Designing a minibinder against a DUF3224 protein

The target is a DUF3224 domain-containing protein from Chloroflexota.

Target sequence: MSIHTKSDFKISSWDQRPYDEPKEGPKLLQTDVKRSFQGDIEAESIAVLLMCQADDGSAGYVATEKVVGRIGSRSGSFVIQHGGAVASGNVTDSFGYVVPGSGTDELQGLRGHCVWHHDEHEATFTLDYDIE

Starting binder sequence: NDEDDPKSLVANFRKTQRKYKKSKAELEKKLAEGAEKDPEKVAELRREVMRSYAMPGLMRFIGGVN

This is the structural model for those sequences.
Amino acid sequence: MSIHTKSDFKISSWDQRPYDEPKEGPKLLQTDVKRSFQGDIEAESIAVLLMCQADDGSAGYVATEKVVGRIGSRSGSFVIQHGGAVASGNVTDSFGYVVPGSGTDELQGLRGHCVWHHDEHEATFTLDYDIE
Amino acid sequence: NDEDDPKSLVANFRKTQRKYKKSKAELEKKLAEGAEKDPEKVAELRREVMRSYAMPGLMRFIGGVN
Repeated sequence: MSIHTKSDFKISSWDQRPYDEPKEGPKLLQTDVKRSFQGDIEAESIAVLLMCQADDGSAGYVATEKVVGRIGSRSGSFVIQHGGAVASGNVTDSFGYVVPGSGTDELQGLRGHCVWHHDEHEATFTLDYDIE
Repeated sequence: NDEDDPKSLVANFRKTQRKYKKSKAELEKKLAEGAEKDPEKVAELRREVMRSYAMPGLMRFIGGVN
């Protein structure tokens, strides 16, 4: 049975570097990101994003993100992989999951799926997890 | 050093986000004003306007801030 969590988050660092910038066509970038989480998860994270900025205003990314802190009373670290796409100002695809085997300490055996939520006023992260 | 300033590091996402939004707004204004008459330059400006939506959209999705 999975446990639902909800946390607020903030971006604390954004270091963006293009690695392919053609005159025409999509631009490719790497972005190093740091976040903090407050709520059911109290943690900080580091991530590497690989991003695509298309000529028609579409964009997409994938990320590997290491989260260090606690989920409820369980402390440790874990890795998530996530991504998404935006077209015409709307999210068209998204995914997120805990990399199996990545949990440490009290989070060993952590598994789950995650979603990034946002509206005009909130940035929230949900993780539905279990410990095996 | 600016690189060592904790404020500079913490604010970098919002600073970058504002830069993209400002650039988008400036490009949209140029297109709406219609001052450019050369069809090829108008087409290029339209492509620039379209490109200017990508990063603000993605950063909002990743960072959750308008």

Every structure and binding effect described here is a computed prediction, not a measurement.

What does F13I+M50Y+I62Y do to the starting binder, our parent sequence? F13, in its first helix, rests on target I11 and W14. In its second helix, M50 meets target D56 and G57, while I62 nestles against target W14, L49 and Y61. The variant scores far below the parent and cannot be placed reliably on the target. Tyrosine may be too bulky for the isoleucine's niche, though any of the edits could be responsible.

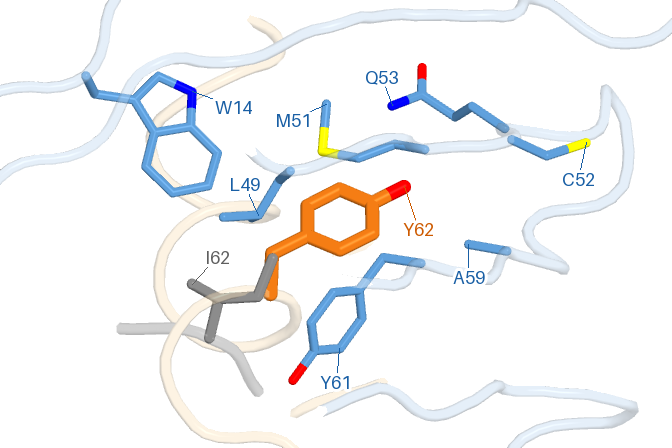
I62Y near target W14, L49 and Y61, with the old side chain gray, the new one orange and target residues blue. Throughout, dashed lines are the polar contacts of just the one model drawn; the text goes by what most predictions agree on, which may be fewer bonds.

How does R51D+N66Y fare? Binder R51, in the second helix, forms a salt bridge with target D55, and the terminal N66 grazes target E120. The predicted loss is large, with no dependable binding geometry. Aspartate would put a negative charge beside target D55, so repulsion is a plausible cause.

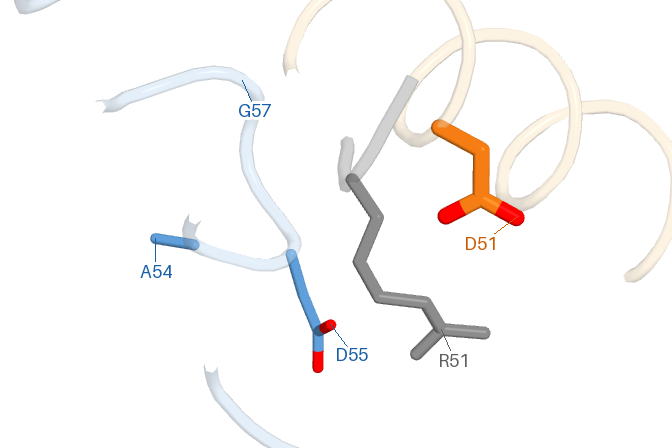
R51D beside target A54, D55 and G57.

What if L9Y+F13A moves an aromatic ring along the first helix? Binder L9 only brushes target S12 and S13, whereas F13 lies against target I11 and W14. This design is predicted to bind much more weakly, and its placement is uncertain. Alanine probably gives up hydrophobic contact that the tyrosine cannot replace.

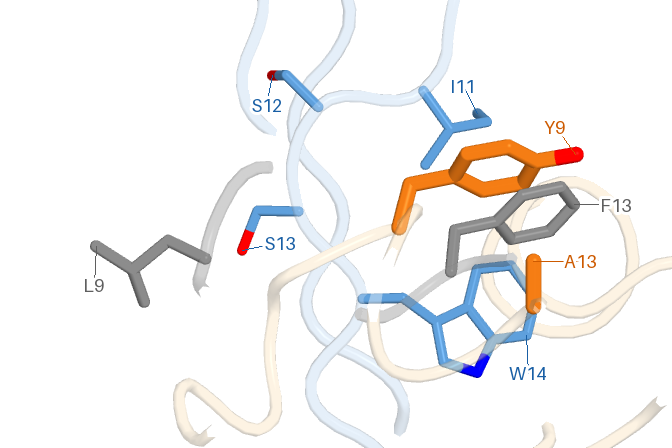
L9Y+F13A laid onto the parent's pose, near target I11, S12, S13 and W14.

And V10L+A54G? Binder V10 skims target I11 and S12, while binder A54, in the second helix, fits against target Q53 and G57. The pair is far inferior by the score and yields no trustworthy complex. Glycine removes a methyl group and tends to loosen helices, either of which might matter here.

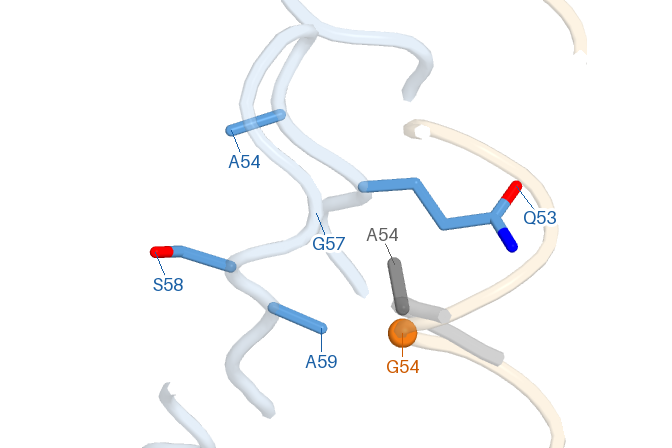
Binder edit A54G near target Q53, G57 and A59.

What follows from F13D+R47K+R51L? Binder F13 covers target I11 and W14, R47 just reaches target D55, and R51 pairs with that same aspartate. Predicted binding diminishes sharply, and the new contacts cannot be assigned. A charge on a hydrophobic patch and a missing salt bridge are both reasonable suspects.

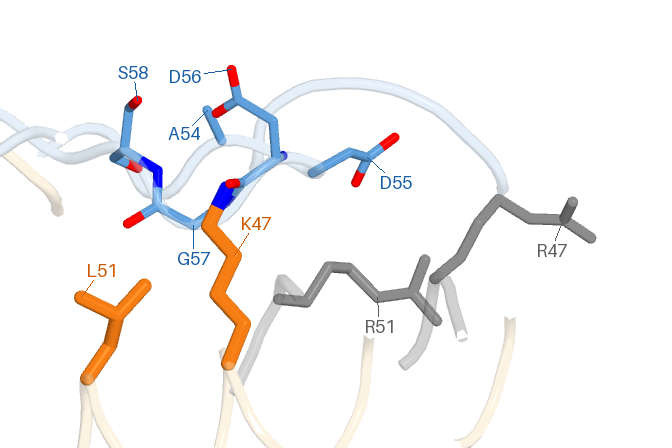
R51L and R47K overlaid on the parent's pose, beside target D55 and D56.

Where does V10D+A54N+F61L land? Binder V10 is peripheral, binder A54 meets target Q53 and G57, and the second helix's F61 sits among target Y61, G84, V91 and H118. It scores far below the parent, without a convincing bound arrangement. Asparagine may crowd the alanine's space, and leucine may underfill the ring's.

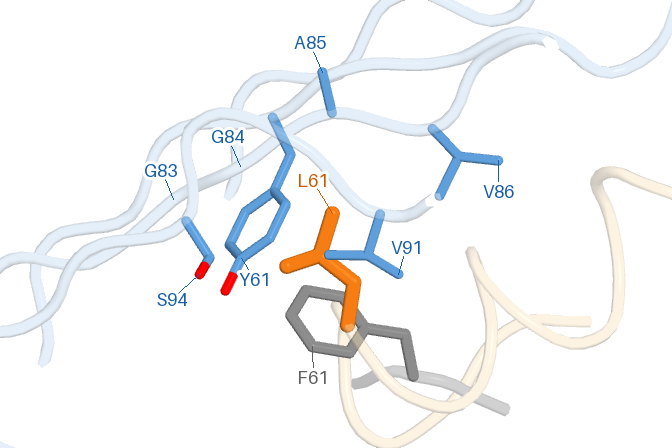
F61L among target Y61, G84, V86 and V91.

What is the effect of T16V+G63F+G64Y? Binder T16 leans on target W14, while the glycines, where the second helix ends, lightly touch target residues including F9 and A123. A large predicted loss follows, with the binder's position unresolved. Such light contacts explain little, but the helix end may need glycine's small size or flexibility.

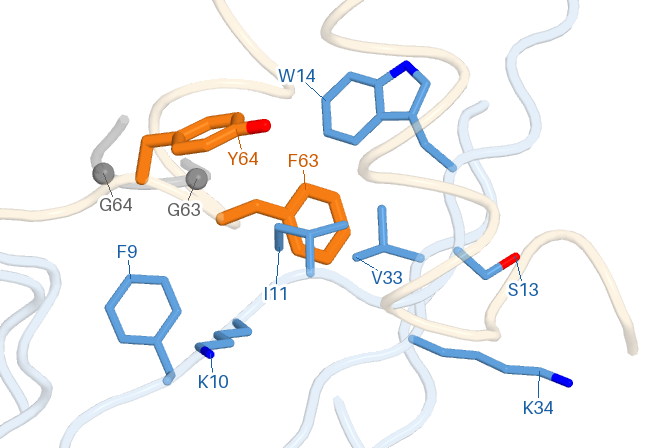
G64Y and G63F laid onto the parent's pose, near target F9, I11 and W14.

How about V10E+G57V+F61L? Binder V10 grazes target I11 and S12, binder G57 grazes target V86, and F61 occupies the patch around target Y61. Binding is predicted to be much weaker, and no clear complex emerges. Both steps containing F61L fare badly, which suggests the ring matters, although both also make position 10 acidic.

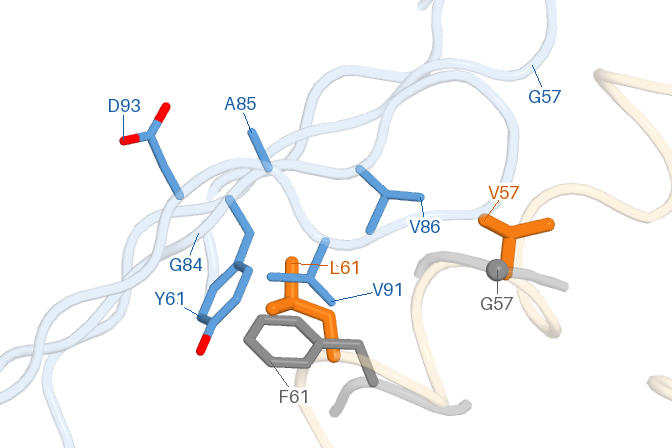
F61L and G57V near target Y61, G84, V86 and V91.

What would you expect from M50Y+L58F+I62N? Binder M50 lies by target D56, L58 fits against target M51, A59, G60 and Y61, and I62 contacts target W14, L49 and Y61. The combination is greatly inferior by the score, with no reliable placement. Phenylalanine could overfill its site, and polar asparagine seems poorly suited to the isoleucine's greasy surroundings.

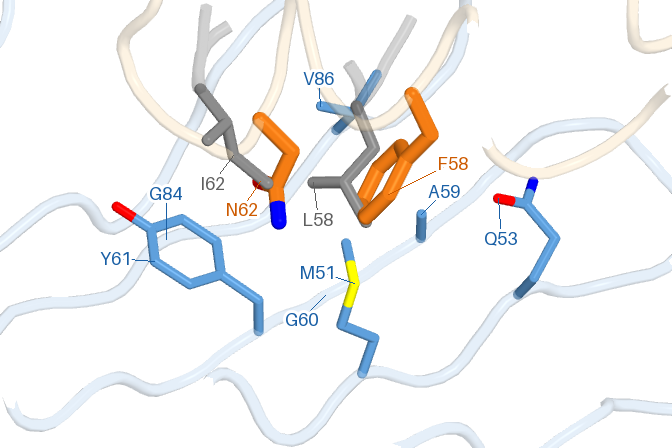
I62N and L58F near target M51, A59, G60 and Y61.

Which way does R51E+Y53E+M59L move the prediction? Along the second helix, R51 pairs with target D55, Y53 brushes target G57, and M59 rests on target W14. The step brings a large predicted loss and leaves the contacts undetermined. As with R51D, an acid facing target D55 may be repelled, though the accompanying edits could contribute.

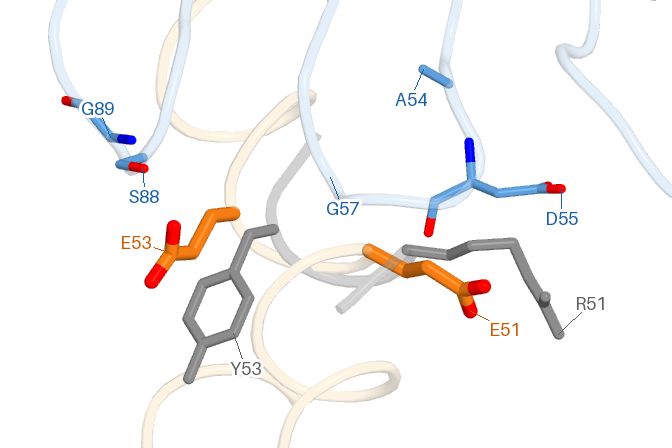
R51E and Y53E near target D55, G57 and S88.

What happens with G57V+L58H? Binder G57 hardly meets target V86, but L58 is tucked against target M51, A59, G60 and Y61. The variant scores far below the parent and has no credible bound position. Histidine's polar ring is probably a poor match for this largely nonpolar surface.

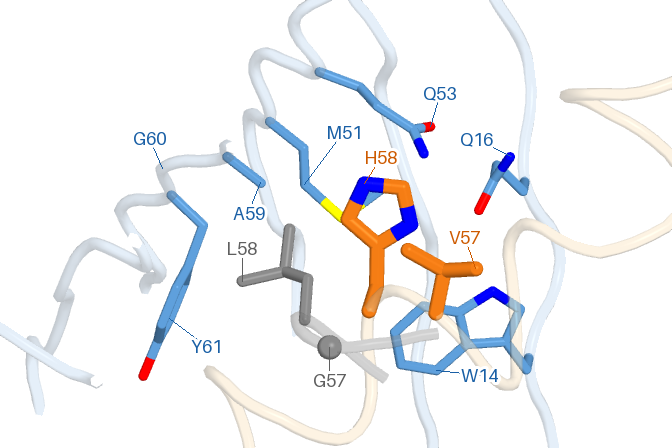
L58H and G57V near target M51, A59 and Y61.

How does V10Y+R51L+A54L compare? Binder V10 lies at the edge by target I11, R51 bridges to target D55, and binder A54 sits close to target Q53 and G57. These edits are predicted to diminish binding greatly, and the geometry is uncertain. Glycine, asparagine and leucine at binder position 54 all accompany losses, hinting that alanine is a snug fit, but none is tested alone. The starting design remains the parent sequence.

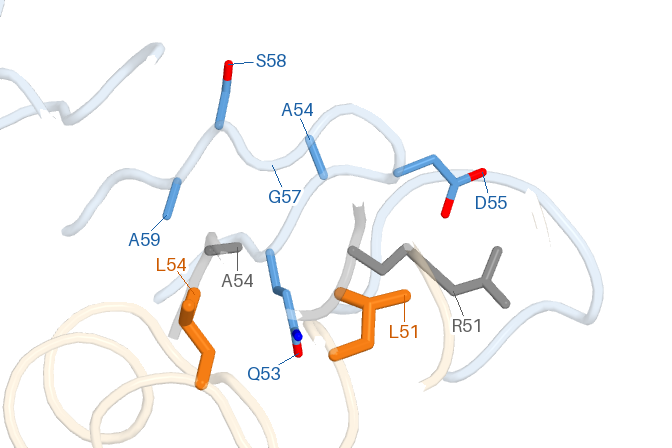
R51L and A54L overlaid on the parent's pose, near target Q53, D55 and G57.

What comes of R47K+P56L? Both sit in the second helix, where R47 just reaches target D55 and P56 has no consistent target contact. The design is predicted to bind far more tightly and becomes the parent sequence. K47 forms a salt bridge with target E24 and lies against target D55, while L56 still makes no steady contact.

Elsewhere, binder K7 gains a backbone hydrogen bond with target W14 and a salt bridge with target D15, as binder F13 and T16 lose their packing on the target. Proline lacks the amide hydrogen a regular helix needs, so its removal may let the binder settle differently. This step cannot separate that effect from the lysine's.

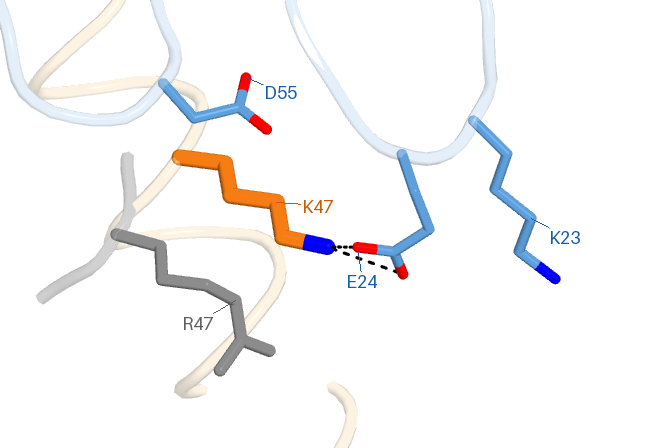
R47K beside target K23, E24 and D55.

What does L9Q+L58V+I62V do to this parent? Binder L9 now rests on target I11 and W14, L58 on target M51, A59, G60 and Y61, and I62 on target W14, L49 and Y61. The result is a large predicted loss. Q9 and V62 keep the same partners, but V58 retains only target A59. Valine's shorter reach at position 58 is therefore the likeliest explanation, though it is not isolated.

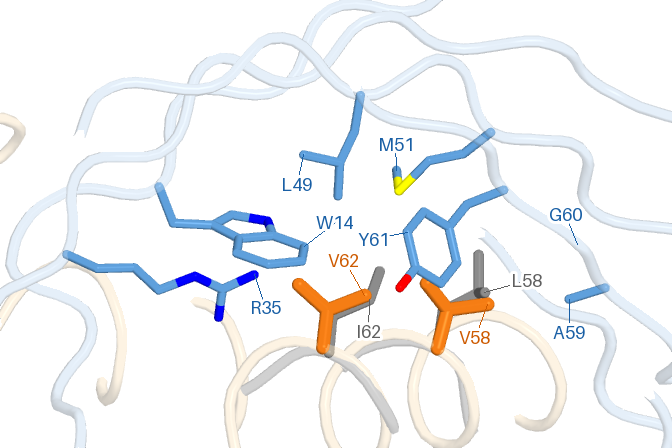
I62V and L58V near target W14, L49, M51, A59 and Y61.

And M55H+M59G? These second-helix methionines cover neighboring ground, M55 on target L29, M51 and Q53, and M59 on target W14. The variant is far inferior by the score and cannot be positioned with confidence. Long, flexible, nonpolar side chains probably mold to this surface in a way that histidine and glycine cannot.

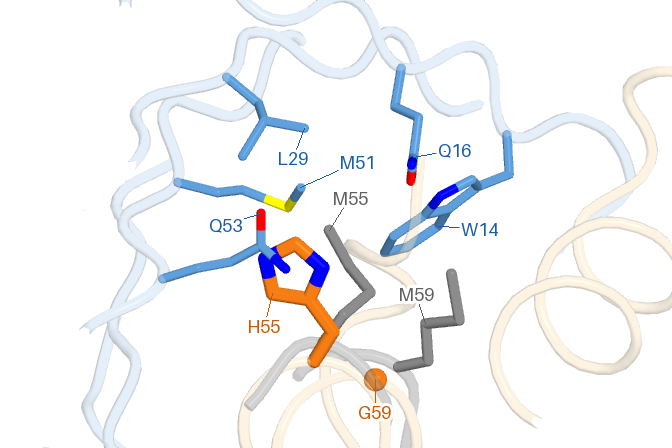
M55H+M59G laid onto the parent's pose, near target W14, L29 and M51.

What about K47R+R51Y+Y53F? Binder K47 pairs with target E24, and Y53 rests on target G57. R51 has its salt bridge to target D55 and hydrogen bonds to the backbone of target P22 and G25. This design scores above the parent sequence and replaces it. Y51 gives up the salt bridge and the bond to target P22, keeps the bond to target G25, and spreads across target K27, Q53, A54 and D55.

R47 hydrogen-bonds to the backbone of target K23 and lies along target E24 and D55, while F53 stays on target G57. The tyrosine's broad packing may outweigh the lost charge pairing, but the predicted gain belongs to the edits together.

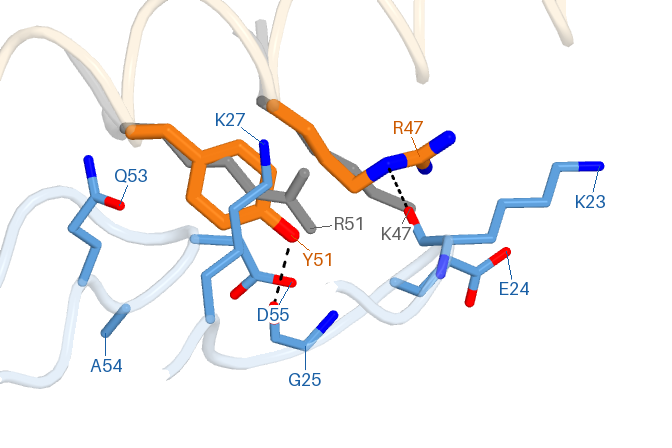
R51Y and K47R among target K23, E24, G25, K27, Q53 and D55.

That design is the best overall and scores far above the start. With position 47 back to arginine, it differs by R51Y+Y53F+P56L, so the overall predicted gain does not require K47.

Final binder sequence: NDEDDPKSLVANFRKTQRKYKKSKAELEKKLAEGAEKDPEKVAELRREVMYSFAMLGLMRFIGGVN

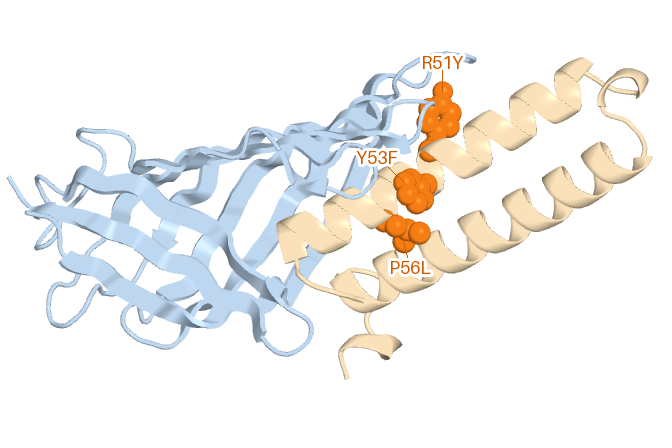
The final complex, with the target pale blue, the binder pale orange and side chains that differ from the start as orange spheres.

What, then, does this target want? The predictions favor an interface carried mainly by the binder's second helix, with leucine rather than proline at position 56. Its nonpolar face sets M55, L58, M59 and I62 against target W14, L29, L49, M51 and Y61, with a small alanine at binder position 54 and an aromatic F61 by target Y61, V86 and V91. At the polar edge, they favor a basic residue at binder position 47 near target E24 and D55, and a tyrosine at 51 that both packs and hydrogen-bonds. Binder K7, L9 and N12 hold the region around target W14.

The predictions argue against acids at binder position 51, polar replacements on the nonpolar face, and size changes at 54, 58, 61 and 62. Because every step combines edits, each of these preferences remains an inference.